# Engineering an Antibody Fv Against an AlpA Family Protein

The target is an AlpA family phage regulatory protein from Gammaproteobacteria.

Target sequence: MSDTAKRAIPETGFLRLTDVLQFIPISRSTWWLWVANGKAPAPIKLGPKTTAWKAEEISAFIEELSNRGKL

Starting Fv, with each chain numbered sequentially: VH: QVQLQESGPGLVAPSQSLSITCTVSGFSLTKYIMNWVRQPPGKGLEWLGMIWIRGGTDYNSALKSRLSISKDNSKSQVFLKMNSLHTDDTARYYCARHDKRGMTYWGQGTTLTVSS VL: DIVLTQSPASLSASVGETVTITCRASGNIDNYLAWYQQKQGKSPQLLVYSASNLLDGVPSRFSGSGSGTQYSLKINSLQPEDFGSYYCQHSSLDTATFGGGTKLEIK

Modelled complex:
């Protein structure tokens, strides 16, 4: 086993905002502005208190950001 | 086969508004960011703005108050609107598809002349 | 608010010569720099992305280099079809900026 294991976004499942921001290191307010302005993926409500994003949509969005330019 | 084609009014009077349409084929607007770029006669390229896959927009800050970009994914069309035209807005207007390398597909452009 | 300054604004060279066009950024752009060629009367075409990667089909006589704020496009063994204008371009997440361009004329 190597000295370290790398972590990646799961191929499926759901991510809470805290998890999303580990992969896309911007502020919470910037993230919500991007959602409101039609840039970032819209959330899915799994319940009245539970907001999440599909992992595959976050992965696609990371690819879109890297295609655009400097993060 | 990826194709982009701009169409617009050709000649417009100052102070009026411009509307240019980019019609695309061979790909879906739900999968690519689209850019607008213009080029005045004998001058360089000027980026005008873009529309994100999910419909958000960003604009050249010097022109932002006069620009609006939108699209209709079902019609495969991207729209550029510009208000309060000046003679300085005379240019060839291009749409371009953005991918991971840059603006890899461009339309042929359409010429706008702003003149009395 | 990145500004790209290209030099020279124009140059003339003979077939077979090597030319270098430079692009200076007003701040560090971390190799987010592309080069476009525009032949007279045609749409721009991407040549180089990420400072140094040639797009497929671009002749190997073209090369891009640089880092930080200083970037260059080099054309070895200039051919008649290489004349036209060249633009550097930087992208951030929400903007794109072109350099002022370099007009290359073949003697």
């Amino acid at each position: 086993m190597s000295d370290t294991a790398k972590r990646a976004i799961p191929e499926t499942g759901f991510l809470r905002l805290t998890d999303v921001l580990q992969f896309i290191p911007i502020s919470r307010s910037t993230w919500w502005l991007w959602v409101a302005n039609g840039k970032a993926p819209a959330p899915i409500k799994l319940g009245p208190k539970t907001t999440a994003w599909k992992a595959e949509e976050i992965s696609a969005f990371i690819e879109e950001l890297s295609n655009r330019g400097k993060l | 086969q990826v194709q982009l084609q701009e169409s617009g009014p050709g000649l417009v009077a100052p102070s009026q508004s411009l509307s240019i349409t980019c019609t695309v084929s061979g790909f879906s607007l739900t999968k690519y960011i689209m850019n607008w770029v213009r080029q005045p006669p004998g001058k360089g390229l000027e980026w005008l703005g873009m529309i994100w896959i999910r419909g958000g927009t960003d604009y050249n800050s010097a022109l932002k108050s006069r620009l609006s970009i939108s699209k209709d994914n079902s019609k495969s069309q991207v729209f550029l609107k510009m208000n309060s035209l000046h003679t300085d807005d005379t240019a060839r207007y291009y749409c371009a598809r953005h991918d991971k390398r840059g603006m890899t597909y461009w339309g042929q452009g359409t010429t706008l002349t702003v003149s009395s | 608010d990145i500004v790209l300054t290209q030099s020279p604004a124009s140059l003339s060279a003979s077939v077979g010569e090597t030319v270098t066009i430079t692009c200076r950024a007003s701040g560090n752009i971390d190799n987010y720099l592309a080069w476009y060629q525009q032949k007279q009367g045609k749409s721009p075409q991407l040549l180089v992305y990420s400072a140094s990667n040639l797009l497929d089909g671009v002749p190997s006589r073209f090369s891009g280099s640089g880092s930080g704020t200083q970037y260059s496009l080099k054309i070895n063994s200039l051919q008649p079809e290489d004349f036209g204008s060249y633009y550097c371009q930087h992208s951030s997440l929400d903007t794109a900026t072109f350099g002022g361009g370099t007009k290359l004329e073949i003697k």

All structures and changes in binding described here are computed predictions, not measurements.

## Candidate 1

Think of heavy I33->V/H98->F as a predicted upgrade to binding. In CDR-H3, heavy H98 hydrogen bonds to target R68, whereas phenylalanine packs against it. In CDR-H1, valine also packs against this arginine, which isoleucine only grazed. An aromatic face can suit arginine's flat guanidinium group, though either mutation may supply the gain. Both enter the parent sequence.

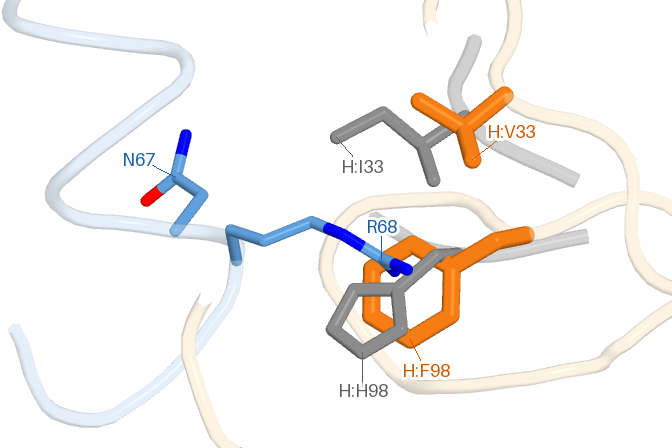
Heavy H98->F/I33->V beside target N67 and R68, with old side chains gray, new ones orange and target residues blue. Dashes in these pictures mark polar contacts in a single prediction; some don't hold up in repeat predictions, and the text doesn't count them.

## Candidate 2

As long as heavy W52->F/F98->L and light S91->G are included, the binder should fall far short of the parent sequence. The smaller ring at heavy 52 keeps target K39 but trades the hydrophobic F61 and L65 for R68. Heavy L98 leaves target R68 for L71, light G91 stays peripheral, and light D30 loses its salt bridge to target K70. Reduced aromatic packing is one plausible cost.

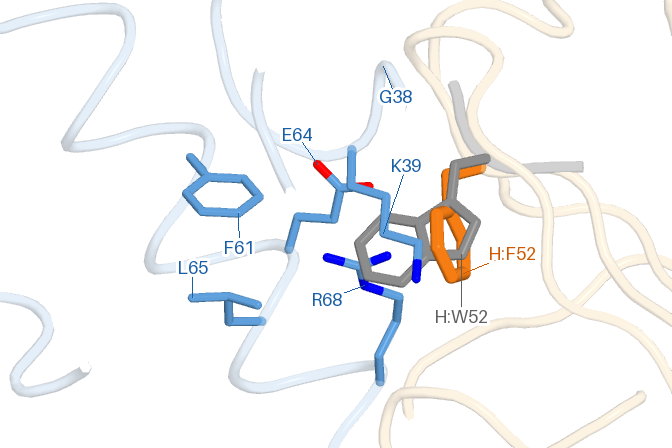
Heavy W52->F among target K39, F61, L65 and R68.

## Candidate 3

The combination of heavy R54->D and light S92->T is predicted to hurt binding severely. In CDR-H2, heavy R54 lies along target G38, A40 and P41, hydrogen bonds to the K39 backbone and pairs with E64. Light S92 only brushes the target. The mutant cannot be placed reliably, so repulsion between aspartate and target E64 remains a conjecture.

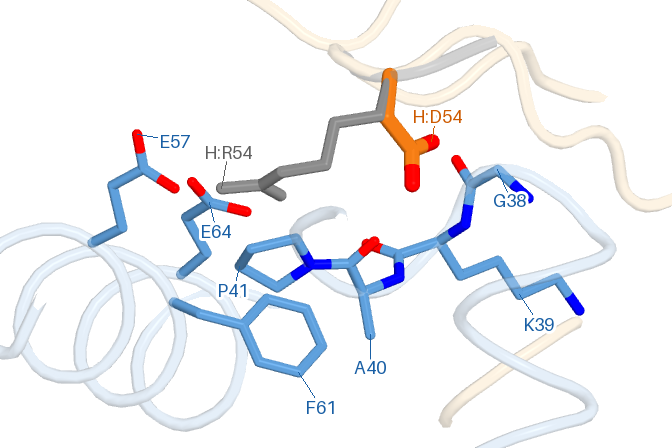
Heavy R54->D, laid onto the parent's pose, near target G38 to P41 and E64.

## Candidate 4

Once light Y32->E/S92->H is introduced, the modelled binder holds the target more loosely. In CDR-L1, glutamate keeps tyrosine's contact with target G69 but replaces packing on K70 with a hydrogen bond to its backbone. Light H92 settles against target G69, while light L93 loses target W34 and L71. The new contacts apparently do not repay the lost packing.

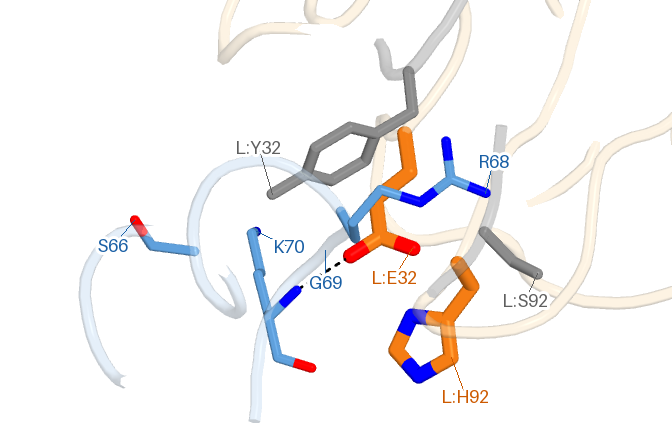
Light Y32->E/S92->H beside target S66, R68, G69 and K70.

## Candidate 5

With heavy I53->R and light D30->N, the binder is expected to bind less tightly. Heavy R53 adds a salt bridge to its packing on target E64, and heavy R54 gains one with target E57. However, neutral light N30 gives up both packing and charge pairing with target K70, a loss that may outweigh those gains.

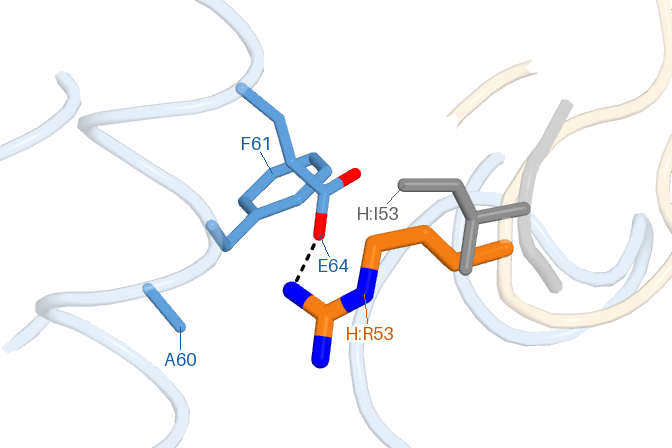
Heavy I53->R near target A60, F61 and E64.

## Candidate 6

Adding heavy T57->I/F98->G and light S92->V should make binding weaker. Glycine removes the ring that rested on target R68, while heavy 57 and light 92 remain marginal contacts. Light D30 also releases target K70, and light L93 loses target L71. The missing ring is a likely contributor, although its effect is not isolated.

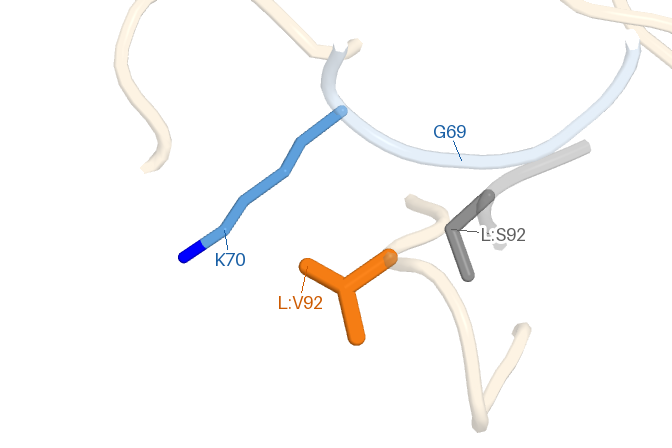
Light S92->V beside target G69 and K70.

## Candidate 7

Think of heavy R54->W with light S92->H/L93->G as an upgrade to predicted binding. Heavy W54 gives up arginine's salt bridge to target E64, but spreads across the G38 to P41 loop and helical A60 and F61, and hydrogen bonds to E57. A broad indole with a polar NH seems well suited to this largely nonpolar patch with an acidic edge.

In CDR-L3, light H92 packs on target G69 and K70, which serine only skimmed. Light G93 sheds leucine's packing on target W34, L65 and L71, and its backbone pairs with that of R68 instead of K70. Light Y32 gains target S66, N67 and R68, while heavy W52 loses target F61 and L65. The mutations share the credit for this rearrangement, and all join the parent sequence.

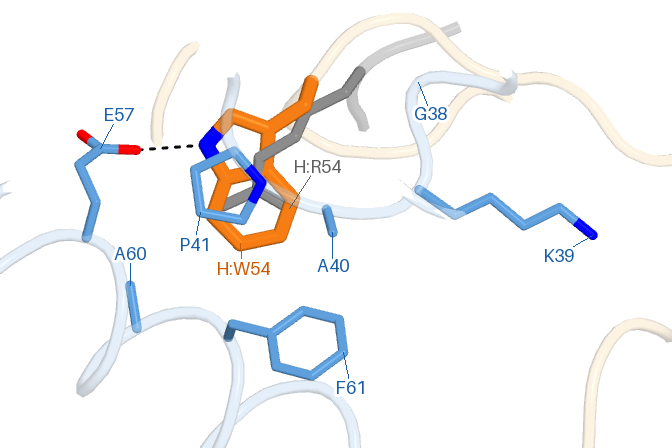
Heavy R54->W among target G38 to P41, E57, A60 and F61.

## Candidate 8

As long as light S91->T/G93->L is included, the binder is predicted to trail the parent sequence badly. Leucine keeps the backbone bond to target R68 and adds packing on K70, while threonine stays peripheral. Yet light H92 loses target K70, and heavy W54 loses its hydrogen bond to target E57. Extra bulk in CDR-L3 may disturb the rearranged fit.

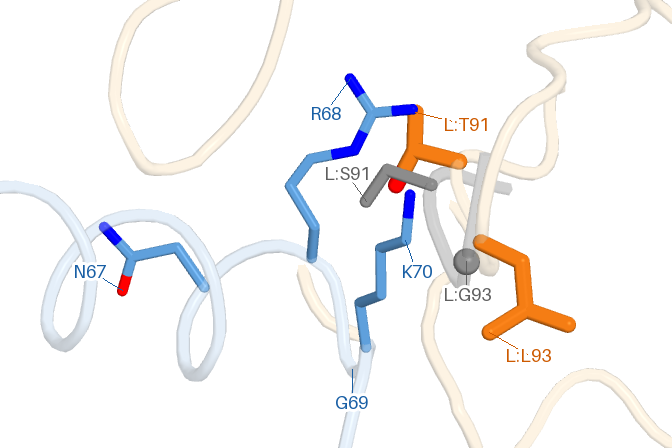
Light G93->L/S91->T beside target N67 to K70.

## Candidate 9

The heavy G56->N/F98->I change greatly hurts predicted binding. In the parent sequence, heavy G56 bonds backbone to backbone with target G38, and heavy F98 rests on target R68. No dependable structure emerges for the mutant. Asparagine might strain a turn that suits glycine, and isoleucine may substitute poorly for a flat ring.

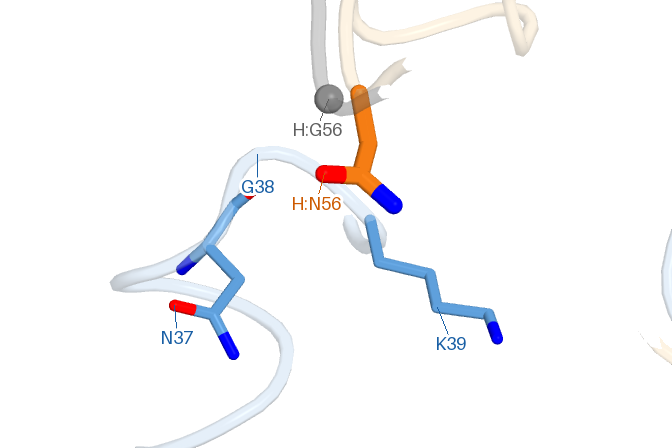
Heavy G56->N near target N37, G38 and K39.

## Candidate 10

Once heavy D58->Q and light Y32->F/D94->T are in place, the binder is expected to grip more loosely. Replacing the aspartates removes their salt bridges to target K39, although light T94 packs on target K39 and L71. Light F32 preserves the ring's packing but loses tyrosine's hydrogen bonds to the target backbone at S66 and G69. Heavy G56 also loses its bond to target G38. Packing seems a poor replacement for these polar contacts.

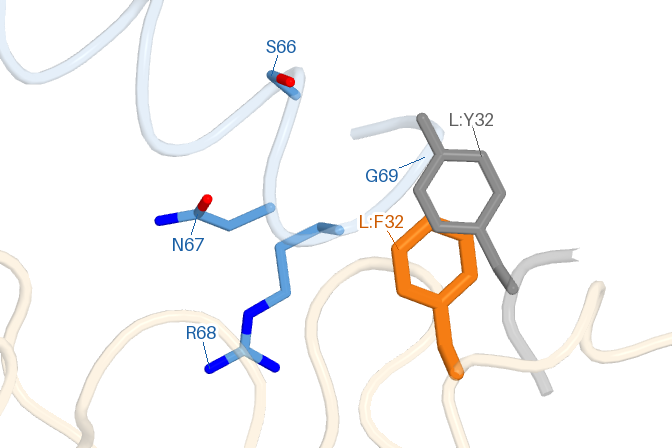
Light Y32->F beside target S66 to G69.

## Candidate 11

With heavy D58->L and light Y32->K/S91->T, the binder is expected to bind less tightly. Leucine cannot form the salt bridge to target K39. Light K32 still packs on target N67 and R68 but loses S66 and G69, and light T91 remains marginal. Heavy G56 and W54 also lose their hydrogen bonds to the target, again suggesting that polar contacts matter.

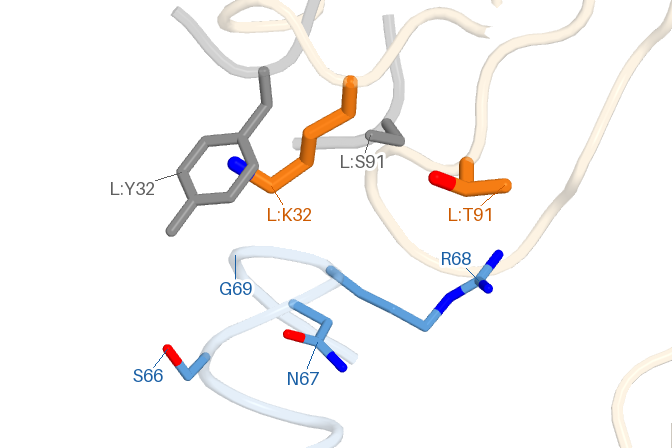
Light Y32->K/S91->T beside target S66 to G69.

## Candidate 12

Adding light S91->Y should make binding much weaker. Like serine, tyrosine hardly contacts the target. Elsewhere, light Y32 loses its packing on target N67 and R68, and heavy W54 loses its bond to target E57. The damage therefore appears indirect, perhaps because the large ring shifts its neighbors in this parent sequence.

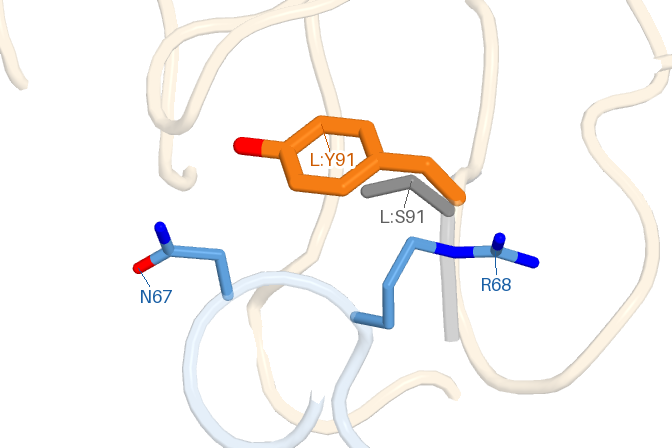
Light S91->Y near target N67 and R68.

## Candidate 13

Think of heavy W54->R with light Y32->E/G93->Y as a large predicted downgrade. Arginine recovers the salt bridge to target E64 but retains only P41 from tryptophan's broad footprint. Light E32 abandons target S66 to G69 for K70. Light Y93 reaches target W34, L65 and L71, as leucine once did, apparently without making up for the other losses.

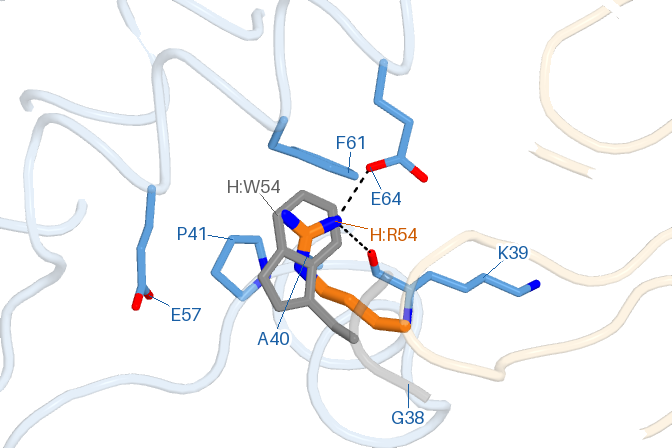
Heavy W54->R among target G38 to P41, E57, F61 and E64.

## Candidate 14

As long as heavy W54->R/T104->S and light H92->S are included, the binder should greatly underperform the parent sequence. Heavy R54 pairs with target E64 but loses G38, E57, A60 and F61. Light S92 no longer packs on target G69 and K70, and light Y32 loses target S66 to R68. Heavy 104 makes no stable contact either way, so the reversions are the likelier causes.

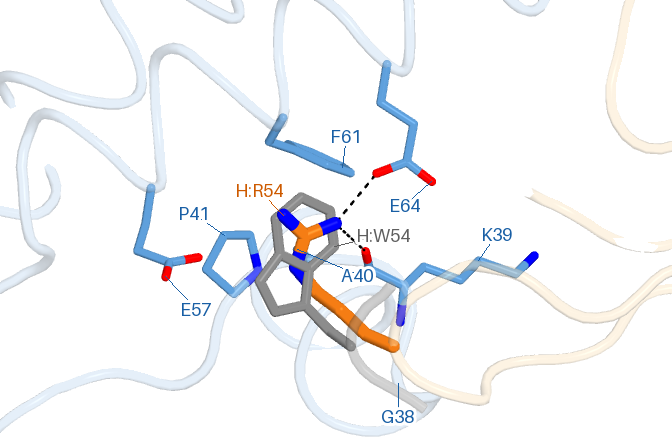
Heavy W54->R with target G38 to P41, E57, F61 and E64.

## Candidate 15

The heavy I53->R change is predicted to help binding. Isoleucine only grazes target E64, whereas the longer arginine packs against it. Positive charge plausibly suits this acidic helix face, though no salt bridge appears. Candidate 5 carried the same mutation, so its decline may reflect light D30->N or the earlier interface. Here the mutation acts alone, and it enters the parent sequence.

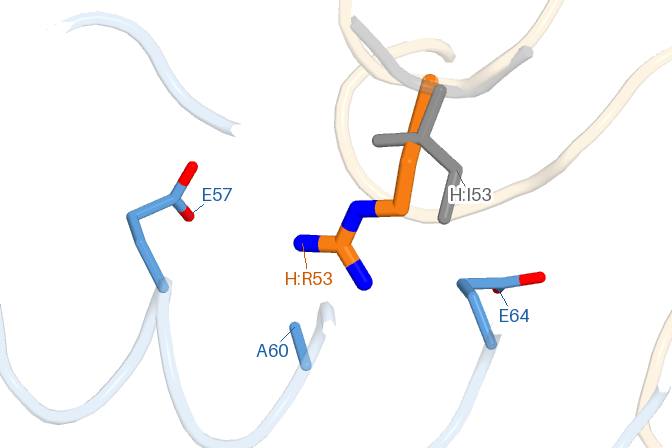
Heavy I53->R near target E57, A60 and E64.

## Candidate 16

Once heavy V33->I and light S91->Y/D94->N are introduced, predicted binding stays about as before. Heavy I33 packs on target E64, which valine only brushed, while heavy F98 loses target R68. Light 91 and 94 remain peripheral. Gains and losses may cancel, and the parent sequence is retained.

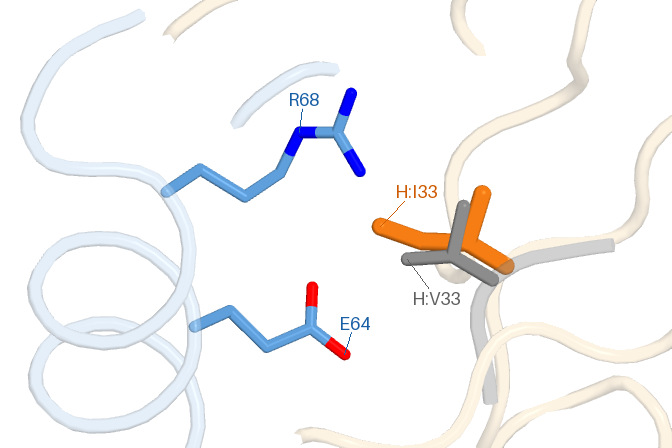
Heavy V33->I near target E64 and R68.

## Candidate 17

With heavy T57->A and light S91->Y, the binder is expected to bind about as tightly. Alanine drops a faint contact with target K39, and tyrosine stays at the fringe of target N67 and R68. Heavy W54 loses target G38, and heavy F98 loses target R68. Unlike in candidate 12, light Y32 keeps its packing and heavy W54 its hydrogen bond, which may explain the tolerance. The parent sequence stands.

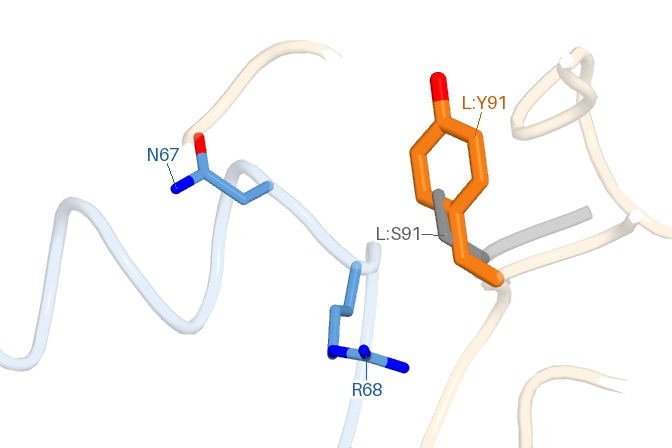
Light S91->Y beside target N67 and R68.

## What the target wants from a binder

The best design is candidate 15, which carries heavy I33->V/I53->R/R54->W/H98->F and light S92->H/L93->G. Its interface is confidently modelled, and it is predicted to bind far better than the starting Fv.

Final sequence: VH: QVQLQESGPGLVAPSQSLSITCTVSGFSLTKYVMNWVRQPPGKGLEWLGMIWRWGGTDYNSALKSRLSISKDNSKSQVFLKMNSLHTDDTARYYCARFDKRGMTYWGQGTTLTVSS VL: DIVLTQSPASLSASVGETVTITCRASGNIDNYLAWYQQKQGKSPQLLVYSASNLLDGVPSRFSGSGSGTQYSLKINSLQPEDFGSYYCQHSHGDTATFGGGTKLEIK

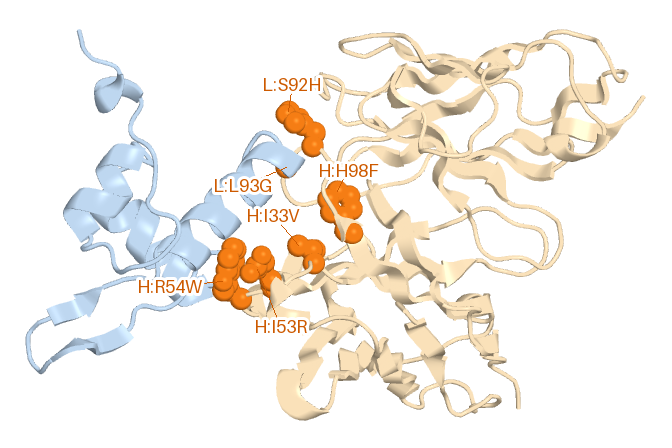
The final complex, with the target pale blue, the binder pale orange and side chains that differ from the start as orange spheres.

In CDR-H2, the predictions favor tryptophan at heavy 54 to cover the target's G38 to P41 loop and neighboring helix, and arginine at heavy 53 against target E64. They also favor keeping the large aromatic heavy W52, heavy G56 for its backbone bond to target G38, and acidic heavy D58 opposite target K39.

Around target S66 to K70, they favor rings and backbone hydrogen bonds. Heavy F98 rests on target R68, light Y32 supplies both packing and polar bonds, and light H92 meets target K70. Small light G93 bonds to the backbone of target R68. Most of these preferences come from grouped mutations, and only heavy R53 shows its benefit alone.

The predictions disfavor combinations that shrink the aromatics at heavy 52 and 98, put a charged residue in place of heavy W54, neutralize heavy D58, replace light Y32 or enlarge light G93. Tyrosine at light 91 brings no predicted gain and, depending on the surrounding sequence, can be very costly.